# A nanobody on a STAS domain

The binder covered a surface with two parts: a β-strand near the target's N terminus, whose backbone offered hydrogen-bonding partners, and a neighboring helix bearing both charged and nonpolar side chains. The target was a STAS domain-containing protein from bacterium ADurb.Bin236, and the binder was a nanobody of 124 residues.

Target sequence: MRDLKVEAKQADNGIELQLVGELIFSDTKQFMTDIPIRVRDKGPCVILNLDKLKFIDSAGLGSILYVSEALRMQCQSLRIINANNIIKNLLSKIKGVGTFILED

Starting binder: QVQLVESVGGLVQPGDSLRLSCAASGPNFDRYSIAWFRQVPGKEREFVSHIFVDGKTDYADSVEGRFTISRDSAKRTVYLQMNTLAPEDTAAYYCAAISPFLFGSRDPSFYDSWGQGTLVTVSS

Folding the sequences together gives this model.
Amino acid sequence: MRDLKVEAKQADNGIELQLVGELIFSDTKQFMTDIPIRVRDKGPCVILNLDKLKFIDSAGLGSILYVSEALRMQCQSLRIINANNIIKNLLSKIKGVGTFILED
Amino acid sequence: QVQLVESVGGLVQPGDSLRLSCAASGPNFDRYSIAWFRQVPGKEREFVSHIFVDGKTDYADSVEGRFTISRDSAKRTVYLQMNTLAPEDTAAYYCAAISPFLFGSRDPSFYDSWGQGTLVTVSS
């Protein structure tokens, strides 16, 4: 099992978080708790960059939905970029439930 | 909440080595990633290295291969081993902590807690 890592960097109108590794059940509690807290006050636009995310399970998908709602309550938008084709397909199936923007 | 104290730096000659330590006190050391930054007067803080709780590391290009960051959870301490020091490494060195443990950054604005800094001078 590979631990999830998050590399934070400045974006033009907010913050970009690069996810590295896998977002799976064992990571989801920390992810859901800590992402909203870390990005609070970092601008209106939160970007999840998935170019180094290798895998996501159903708990991981649910954690993204949770985070998108938490960010909405903080008046922040969530945009997801650079997902591989498998992860992009999974995210597209839940896009209608969440408030995140999925980029090609 | 975590407090960070750097070891005493020093005056060294080009080619020398020096090891800095960053001792952490307060709760939840195991929930912080630790970084080293450095600053030359009149310039912005420059990323040197960071280490995640699980031991994964990242280095600025200017120090990769010469500097090594390491972590000793039992002693609640992070070390920066600086080898092959050159005059351009002269700076105030700061350790900094970011929470939670899964986070890291090369951007100093993301770090919650900072040490007071310690001077390393490499004479010419």
């Amino acid at each position: 099992m590979r631990d999830l890592k998050v590399e934070a960097k400045q974006a033009d109108n907010g913050i970009e978080l690069q996810l590295v590794g896998e977002l799976i059940f064992s990571d989801t509690k920390q992810f859901m708790t800590d992402i909203p807290i870390r990005v609070r006050d970092k601008g209106p636009c939160v970007i999840l960059n998935l170019d180094k995310l290798k895998f996501i399970d159903s708990a991981g998908l649910g954690s993204i939905l949770y985070v998108s709602e938490a960010l909405r309550m903080q008046c922040q938008s969530l945009r997801i970029i650079n997902a591989n084709n498998i992860i992009k397909n999974l995210l597209s199936k839940i896009k209608g439930v969440g408030t995140f923007i999925l980029e090609d | 909440q975590v407090q960070l104290v750097e070891s005493v730096g020093g005056l060294v000659q080009p080619g020398d080595s020096l090891r800095l330590s960053c001792a952490a006190s307060g709760p939840n050391f195991d929930r912080y990633s630790i970084a080293w930054f450095r600053q030359v007067p009149g310039k912005e803080r420059e990323f040197v290295s960071h280490i995640f709780v699980d031991g994964k590391t990242d280095y600025a290009d200017s120090v990769e291969g010469r500097f090594t960051i390491s972590r000793d959870s039992a002693k609640r301490t992070v070390y920066l081993q600086m080898n092959t020091l050159a005059p351009e490494d002269t700076a105030a060195y700061y350790c900094a902590a970011i929470s939670p443990f899964l986070f890291g950054s090369r951007d100093p604005s993301f770090y919650d807690s900072w040490g007071q800094g310690t001077l390393v001078t490499v004479s010419s």

All structures and binding outcomes here came from computational prediction, and none from an assay. Residues are numbered sequentially along each chain, not by an antibody scheme. Each step edited the best binder so far, called the baseline, and was compared with it.

## The loops along the target's strand

Step 1 changed Arg31 to Leu, Asp54 to Ala, Ser99 to Asp and Gly104 to Leu. Arg31 had no steady partner, Asp54 formed a salt bridge with target Lys5, and the backbones of Ser99 and Gly104 hydrogen-bonded to target Arg38 and to Val6 and Ala8, respectively. Predicted affinity fell sharply, and no reliable complex emerged. Losing the salt bridge may have contributed, but the edits could not be separated.

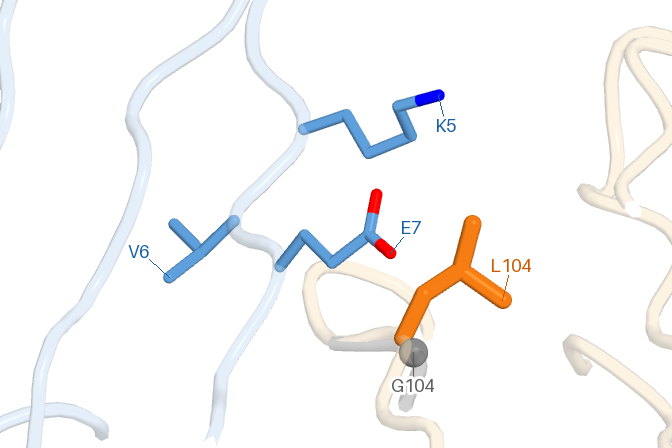
Gly104 to Leu is shown near target Lys5, Val6 and Glu7, with the old residue gray, the new side chain orange and target residues blue. These views use one predicted model apiece and draw its polar contacts as dashes; the description keeps to bonds found in a majority of the models.

Step 2 changed Phe110 to Leu. The ring had rested against target Ala8, Lys9, Ile15 and Lys42, while its backbone bonded to Arg38. Once edited, the binder was predicted to grip more tightly, and it became the baseline. Leucine kept all those contacts. Binder Asp107 gained a hydrogen bond to the backbone of target Gln10, although Leu102 stopped packing against target Val6. A smaller nonpolar side chain perhaps let the loop settle better.

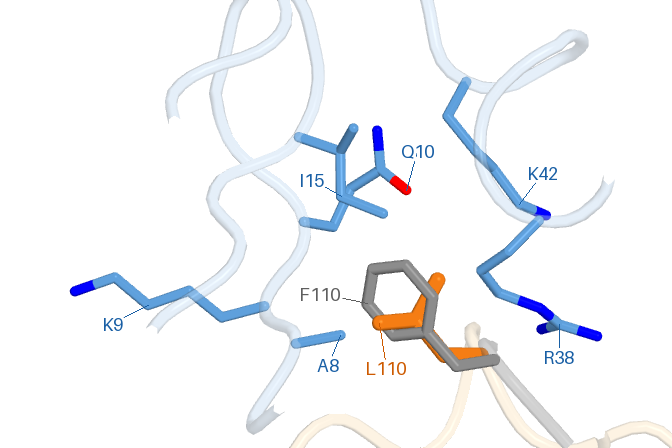
Phe110 to Leu is shown with target Ala8, Lys9, Ile15, Arg38 and Lys42.

Step 3 changed Phe52, which lay against target Lys5, to Ile. In the model this appeared to impair binding severely, leaving no trustworthy pose. Isoleucine is also nonpolar but branches close to the backbone, a shape that may have fitted poorly against lysine's long carbon chain.

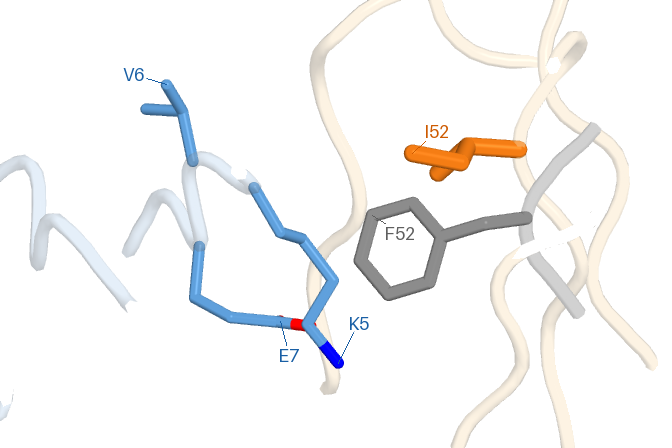
Phe52 to Ile is shown with target Lys5, Val6 and Glu7.

Step 4 changed Leu102 to Pro and Asp107 to Leu. Leu102 had touched target Gln30 and paired its backbone with Val6, while Asp107 bonded to Gln10. The binder ended up binding far worse in the prediction, with no dependable placement. Proline lacks a backbone NH and restricts the chain, so it plausibly disrupted the pairing. Leucine also could not replace the aspartate's hydrogen bond.

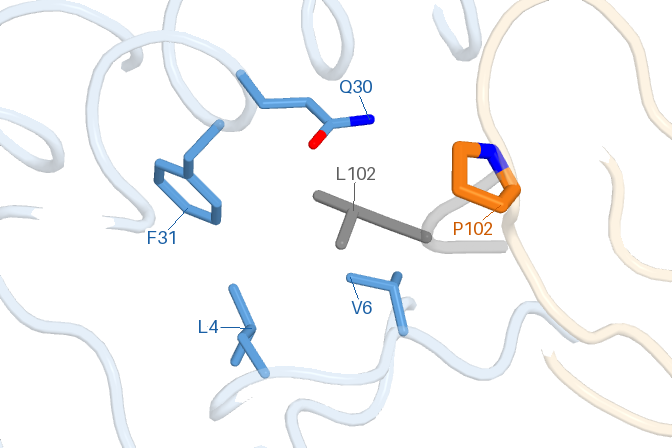
Leu102 to Pro is shown with target Leu4, Val6, Gln30 and Phe31.

Step 5 changed Phe101 to Val and Gly104 to Phe. Phe101 had touched target Gln30, and Gly104 offered only its backbone bonds to Val6 and Ala8. Computed affinity rose, and both edits were carried forward. Val101 still reached Gln30, while Phe104 kept the backbone bonds and added packing against Val6 and Glu7. Target Glu7 lost a hydrogen bond from binder His50, but also the unfavorable closeness of Asp58, and the Asp107 bond disappeared. The extra packing probably helped, though neither edit was tested alone.

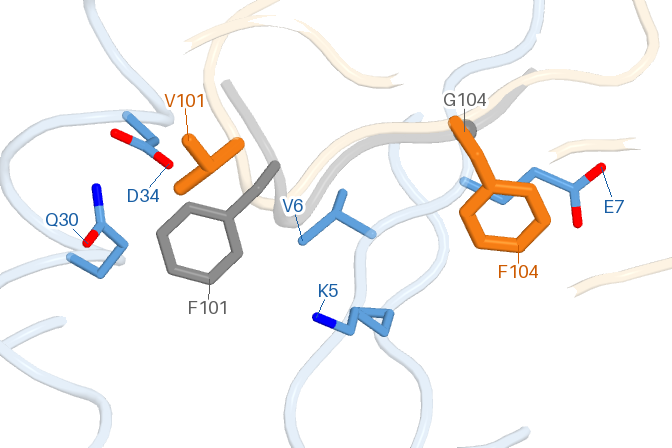
Gly104 to Phe and Phe101 to Val are shown with target Lys5, Val6, Glu7, Gln30 and Asp34.

Step 6 changed Asp54 to Val and Leu110 to Tyr. The aspartate had been paired with target Lys5, and the leucine lay on Ala8 and Lys9. With these edits, the predicted grip was much looser and the pose uncertain. Valine could not form the salt bridge, and tyrosine restored bulk where a smaller residue had fared better; either could have been responsible.

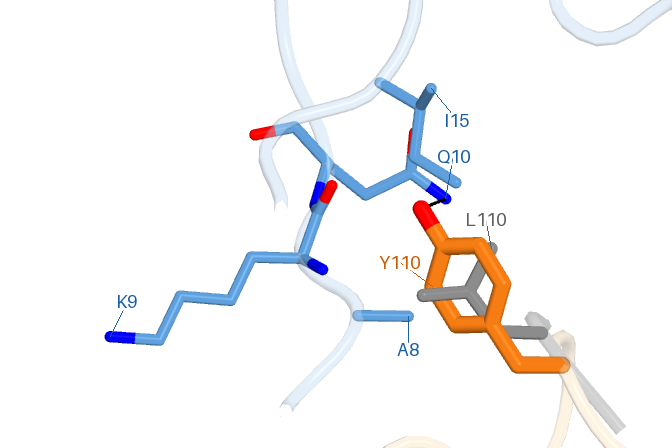
Leu110 to Tyr is shown with target Ala8, Lys9, Gln10 and Ile15.

## Between strand and helix

Step 7 changed Phe52 to Leu, Leu102 to Tyr, Phe103 to Met and Arg106 to Phe. Phe52 had touched target Lys5, and Arg106 only grazed Glu7. Leu102 contacted target Leu4, Val6, Gln30 and Asp34, while Phe103 reached Val6, Leu17, Asp34, Ile35 and Arg38. The modeled combination appeared to enhance binding and became the baseline.

Tyr102 kept the backbone pairing, reached target Met1, and hydrogen-bonded to Asp34 and the backbone of Gln30. Met103 lay against target Val6, Ala8 and Arg38, and Phe106 against Glu7. No single edit could take the credit. Leu52 stayed on Lys5, however, which supported the idea that isoleucine's shape had been the trouble earlier.

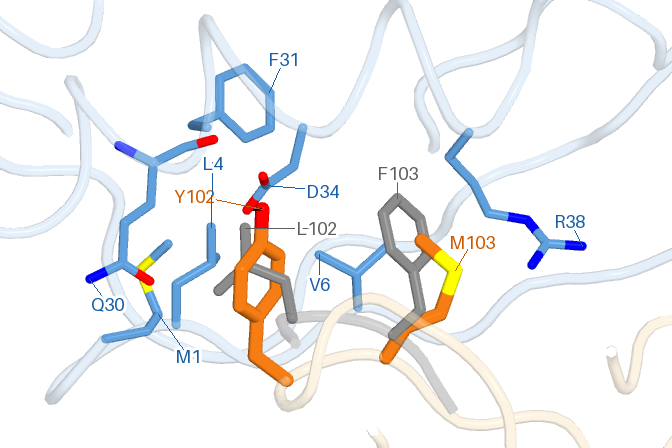
Leu102 to Tyr and Phe103 to Met are shown with target Met1, Leu4, Val6, Gln30, Asp34 and Arg38.

Step 8 changed Val53 to Ala, Asp54 to Met, Tyr102 to Arg and Leu110 to Asp. Val53 had no lasting contact, but the others held target Lys5, the region around Val6 and Asp34, and Ala8 and Lys9, respectively. As for this set, predicted binding ended up far worse, without a credible complex. Removing a salt bridge while placing charges at two packing positions probably cost too much.

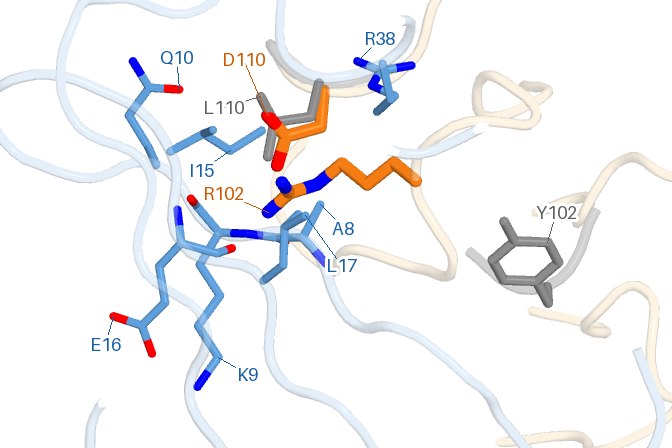
Tyr102 to Arg and Leu110 to Asp are laid onto the earlier pose, with target Ala8, Lys9, Ile15, Leu17 and Arg38.

Step 9 changed only Tyr102, to Asp. The tyrosine had packed against target Met1, Val6 and Asp34 and bonded to Gln30 and Asp34. Predicted affinity dropped steeply. Of those interactions, only the backbone pairing with Val6 survived, and binder Asp54 also lost target Lys5. Aspartate was probably too short and polar to fill the space, and its charge may have been repelled by Asp34.

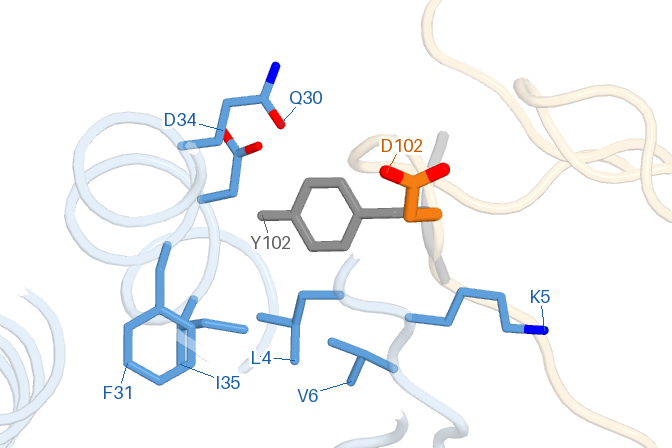
Tyr102 to Asp is shown with target Leu4, Val6, Gln30, Phe31 and Asp34.

## The flanks of the paired strand

Step 10 changed Ile98, which just brushed target Arg38, to Leu, and Phe106, which lay on Glu7, to Lys. So edited, the binder was expected to hold far more loosely, and it could not be placed reliably. Lysine might have seemed a natural partner for glutamate, but the ring's packing may have mattered more. The edit at 98 could also have altered the loop's shape.

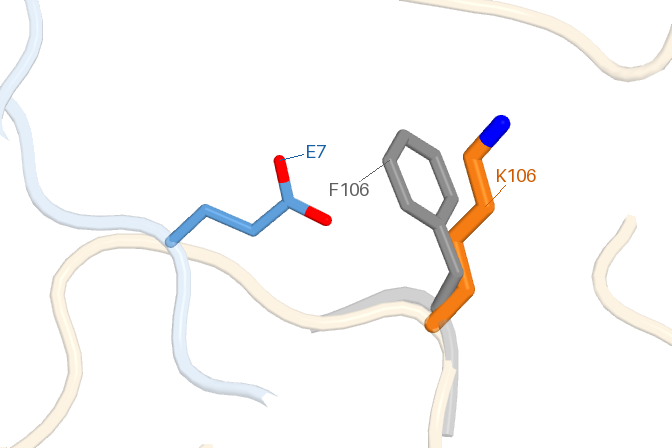
Phe106 to Lys is laid onto the earlier pose beside target Glu7.

Step 11 changed Phe104 to His and Ser109 to Thr. Phe104 had packed against target Val6 and Glu7, and Ser109 scarcely reached Gln10. Modeling suggested that binding was essentially unaffected, so the baseline stood. His104 kept both backbone bonds and the Glu7 contact but no longer packed on Val6, while Thr109 remained peripheral. Position 104 seemed to tolerate a more polar ring.

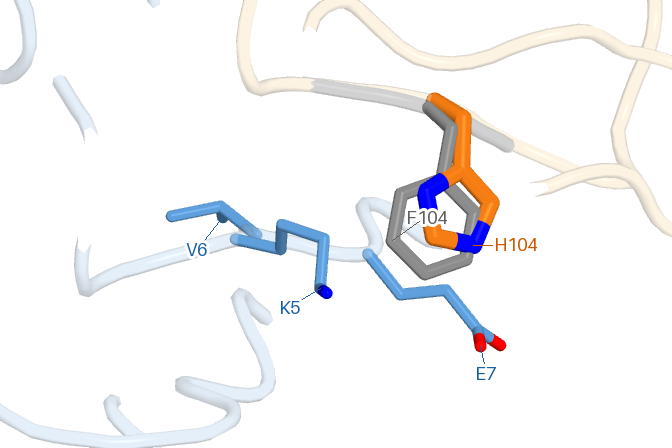
Phe104 to His is shown with target Lys5, Val6 and Glu7.

## The helix face and the charged margins

Step 12 changed Val53 to Met, Ser99 to Trp, Tyr102 to Leu and Asp107 to Tyr. Val53 had no steady partner, Ser99 bonded through its backbone to target Arg38, Tyr102 bridged strand and helix, and Asp107 hardly touched Gln10. The binder ended up with worse predicted binding. Trp99 added packing against target Asp34, Ile37 and Arg38, and Tyr107 against Lys9 and Gln10, yet Leu102 made only the backbone pairing. The new bulk may have kept the loop's center from seating.

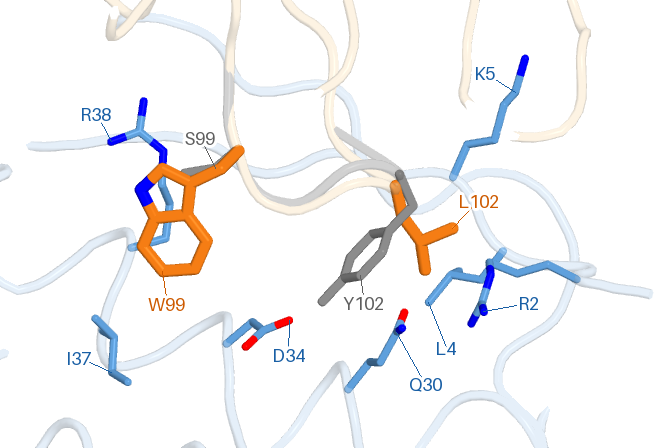
Tyr102 to Leu and Ser99 to Trp are shown with target Leu4, Gln30, Asp34, Ile37 and Arg38.

Step 13 changed Ser105 to Asp. The serine had nestled against target Ala8 and hydrogen-bonded to its backbone. Computed affinity was far lower, and no convincing pose remained. Serine's small hydroxyl can donate a hydrogen bond, whereas aspartate normally only accepts them and probably brought an unwelcome charge against the strand.

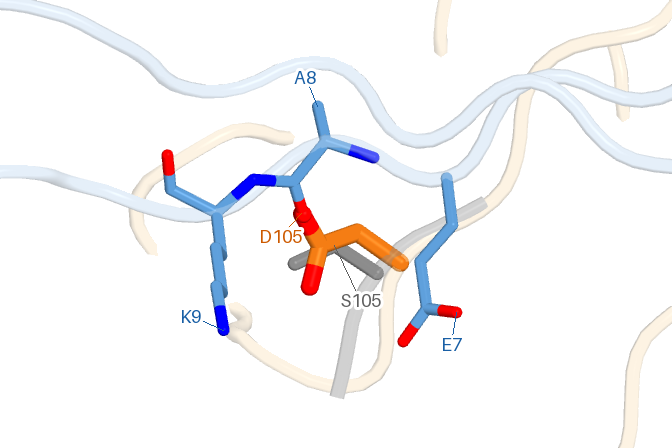
Ser105 to Asp is shown with target Glu7, Ala8 and Lys9.

Step 14 changed Asp54 to Val and Asp112 to Ile. These aspartates had formed salt bridges with target Lys5 and Arg38, respectively. After the edits, the binder was predicted to grip much more weakly, with no reliable pose. Neither replacement could pair with a positive charge, so two anchors were probably lost together.

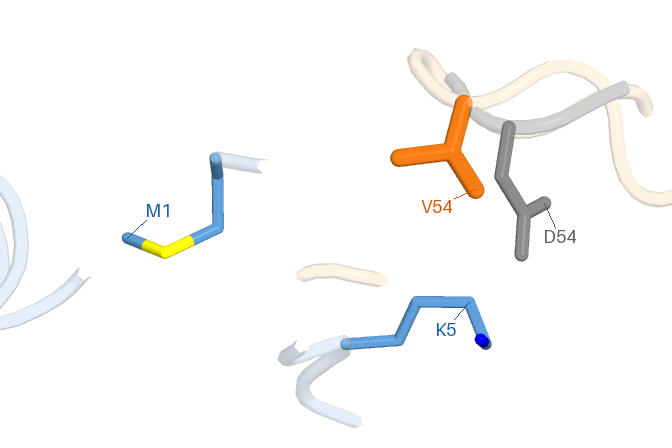
Asp54 to Val is laid onto the earlier pose near target Met1 and Lys5.

Step 15 changed Ser99 to Gly and Tyr102 to Leu. Ser99 had contributed its backbone bond to target Arg38, and Tyr102 its packing and bonds around Val6, Gln30 and Asp34. In the model, this pair appeared to strengthen binding, and it became the baseline. Gly99 kept its bond, and Leu102 now packed against target Leu4, Val6, Gln30, Phe31 and Asp34. Binder Pro100 gained contact with target Ile37. Since the same leucine had seated poorly alongside Trp99 and other edits, glycine may have given the loop room to approach the helix.

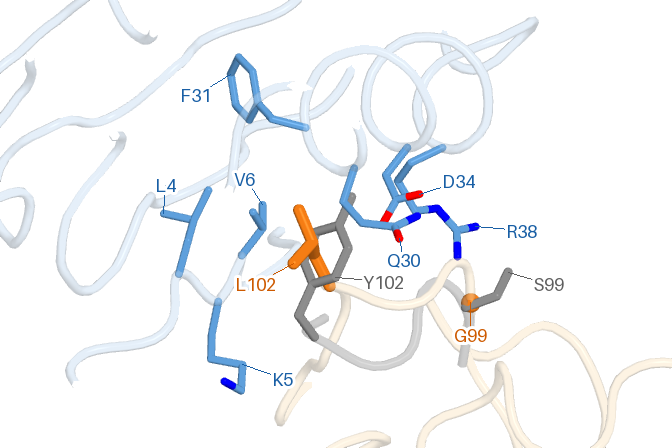
Tyr102 to Leu and Ser99 to Gly are shown with target Leu4, Val6, Gln30, Phe31, Asp34 and Arg38.

Step 16 changed Pro100 to Leu, Val101 to Phe, Leu102 to Pro and Leu110 to Ser. Pro100 had lain on target Asp34, Ile37 and Arg38, Val101 on Gln30, Leu102 between strand and helix, and Leu110 on Ala8 and Lys9. Predicted binding ended up far worse, with no believable complex. Proline at 102 again threatened the backbone pairing, though the other edits may have shared the blame.

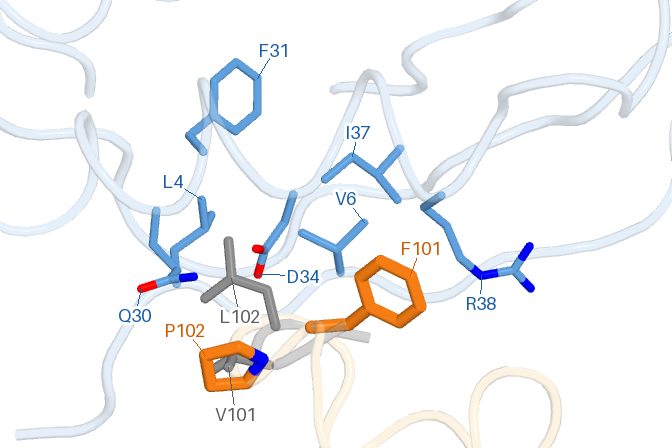
Leu102 to Pro and Val101 to Phe are shown with target Leu4, Val6, Gln30, Phe31 and Asp34.

## What the surface asked for

The best design was the baseline from step 15, with a confidently modeled interface and far better predicted binding than the start. It carried Leu52, Gly99, Val101, Met103, Phe104, Phe106 and Leu110, with position 102 back at its original leucine.

Final binder: QVQLVESVGGLVQPGDSLRLSCAASGPNFDRYSIAWFRQVPGKEREFVSHILVDGKTDYADSVEGRFTISRDSAKRTVYLQMNTLAPEDTAAYYCAAIGPVLMFSFDPSLYDSWGQGTLVTVSS

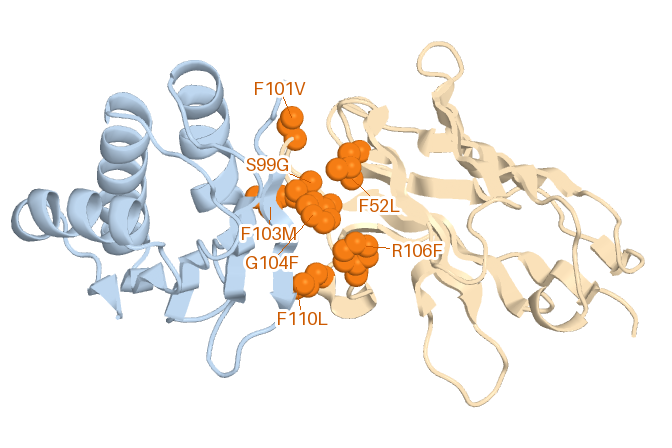
The final complex is shown with the target pale blue, the binder pale orange and side chains differing from the start as orange spheres.

The predictions favored a CDR3 loop whose positions 102 and 104 paired their backbones with target Val6 and Ala8. The best designs had leucine or tyrosine at 102 and methionine at 103, filling the space between strand and helix, and rings at 104 and 106 over target Glu7. They also favored a small residue at 99, serine at 105, and leucine at 110. Leucine or phenylalanine at 52 suited target Lys5, and aspartates at 54 and 112 answered Lys5 and Arg38.

The clearest things to avoid were isoleucine at 52 and aspartate at 102 or 105, each tested alone. Proline at 102, tryptophan at 99, polar replacements at 110 and loss of either salt bridge were also disfavored in the predictions, but only in combination with other edits.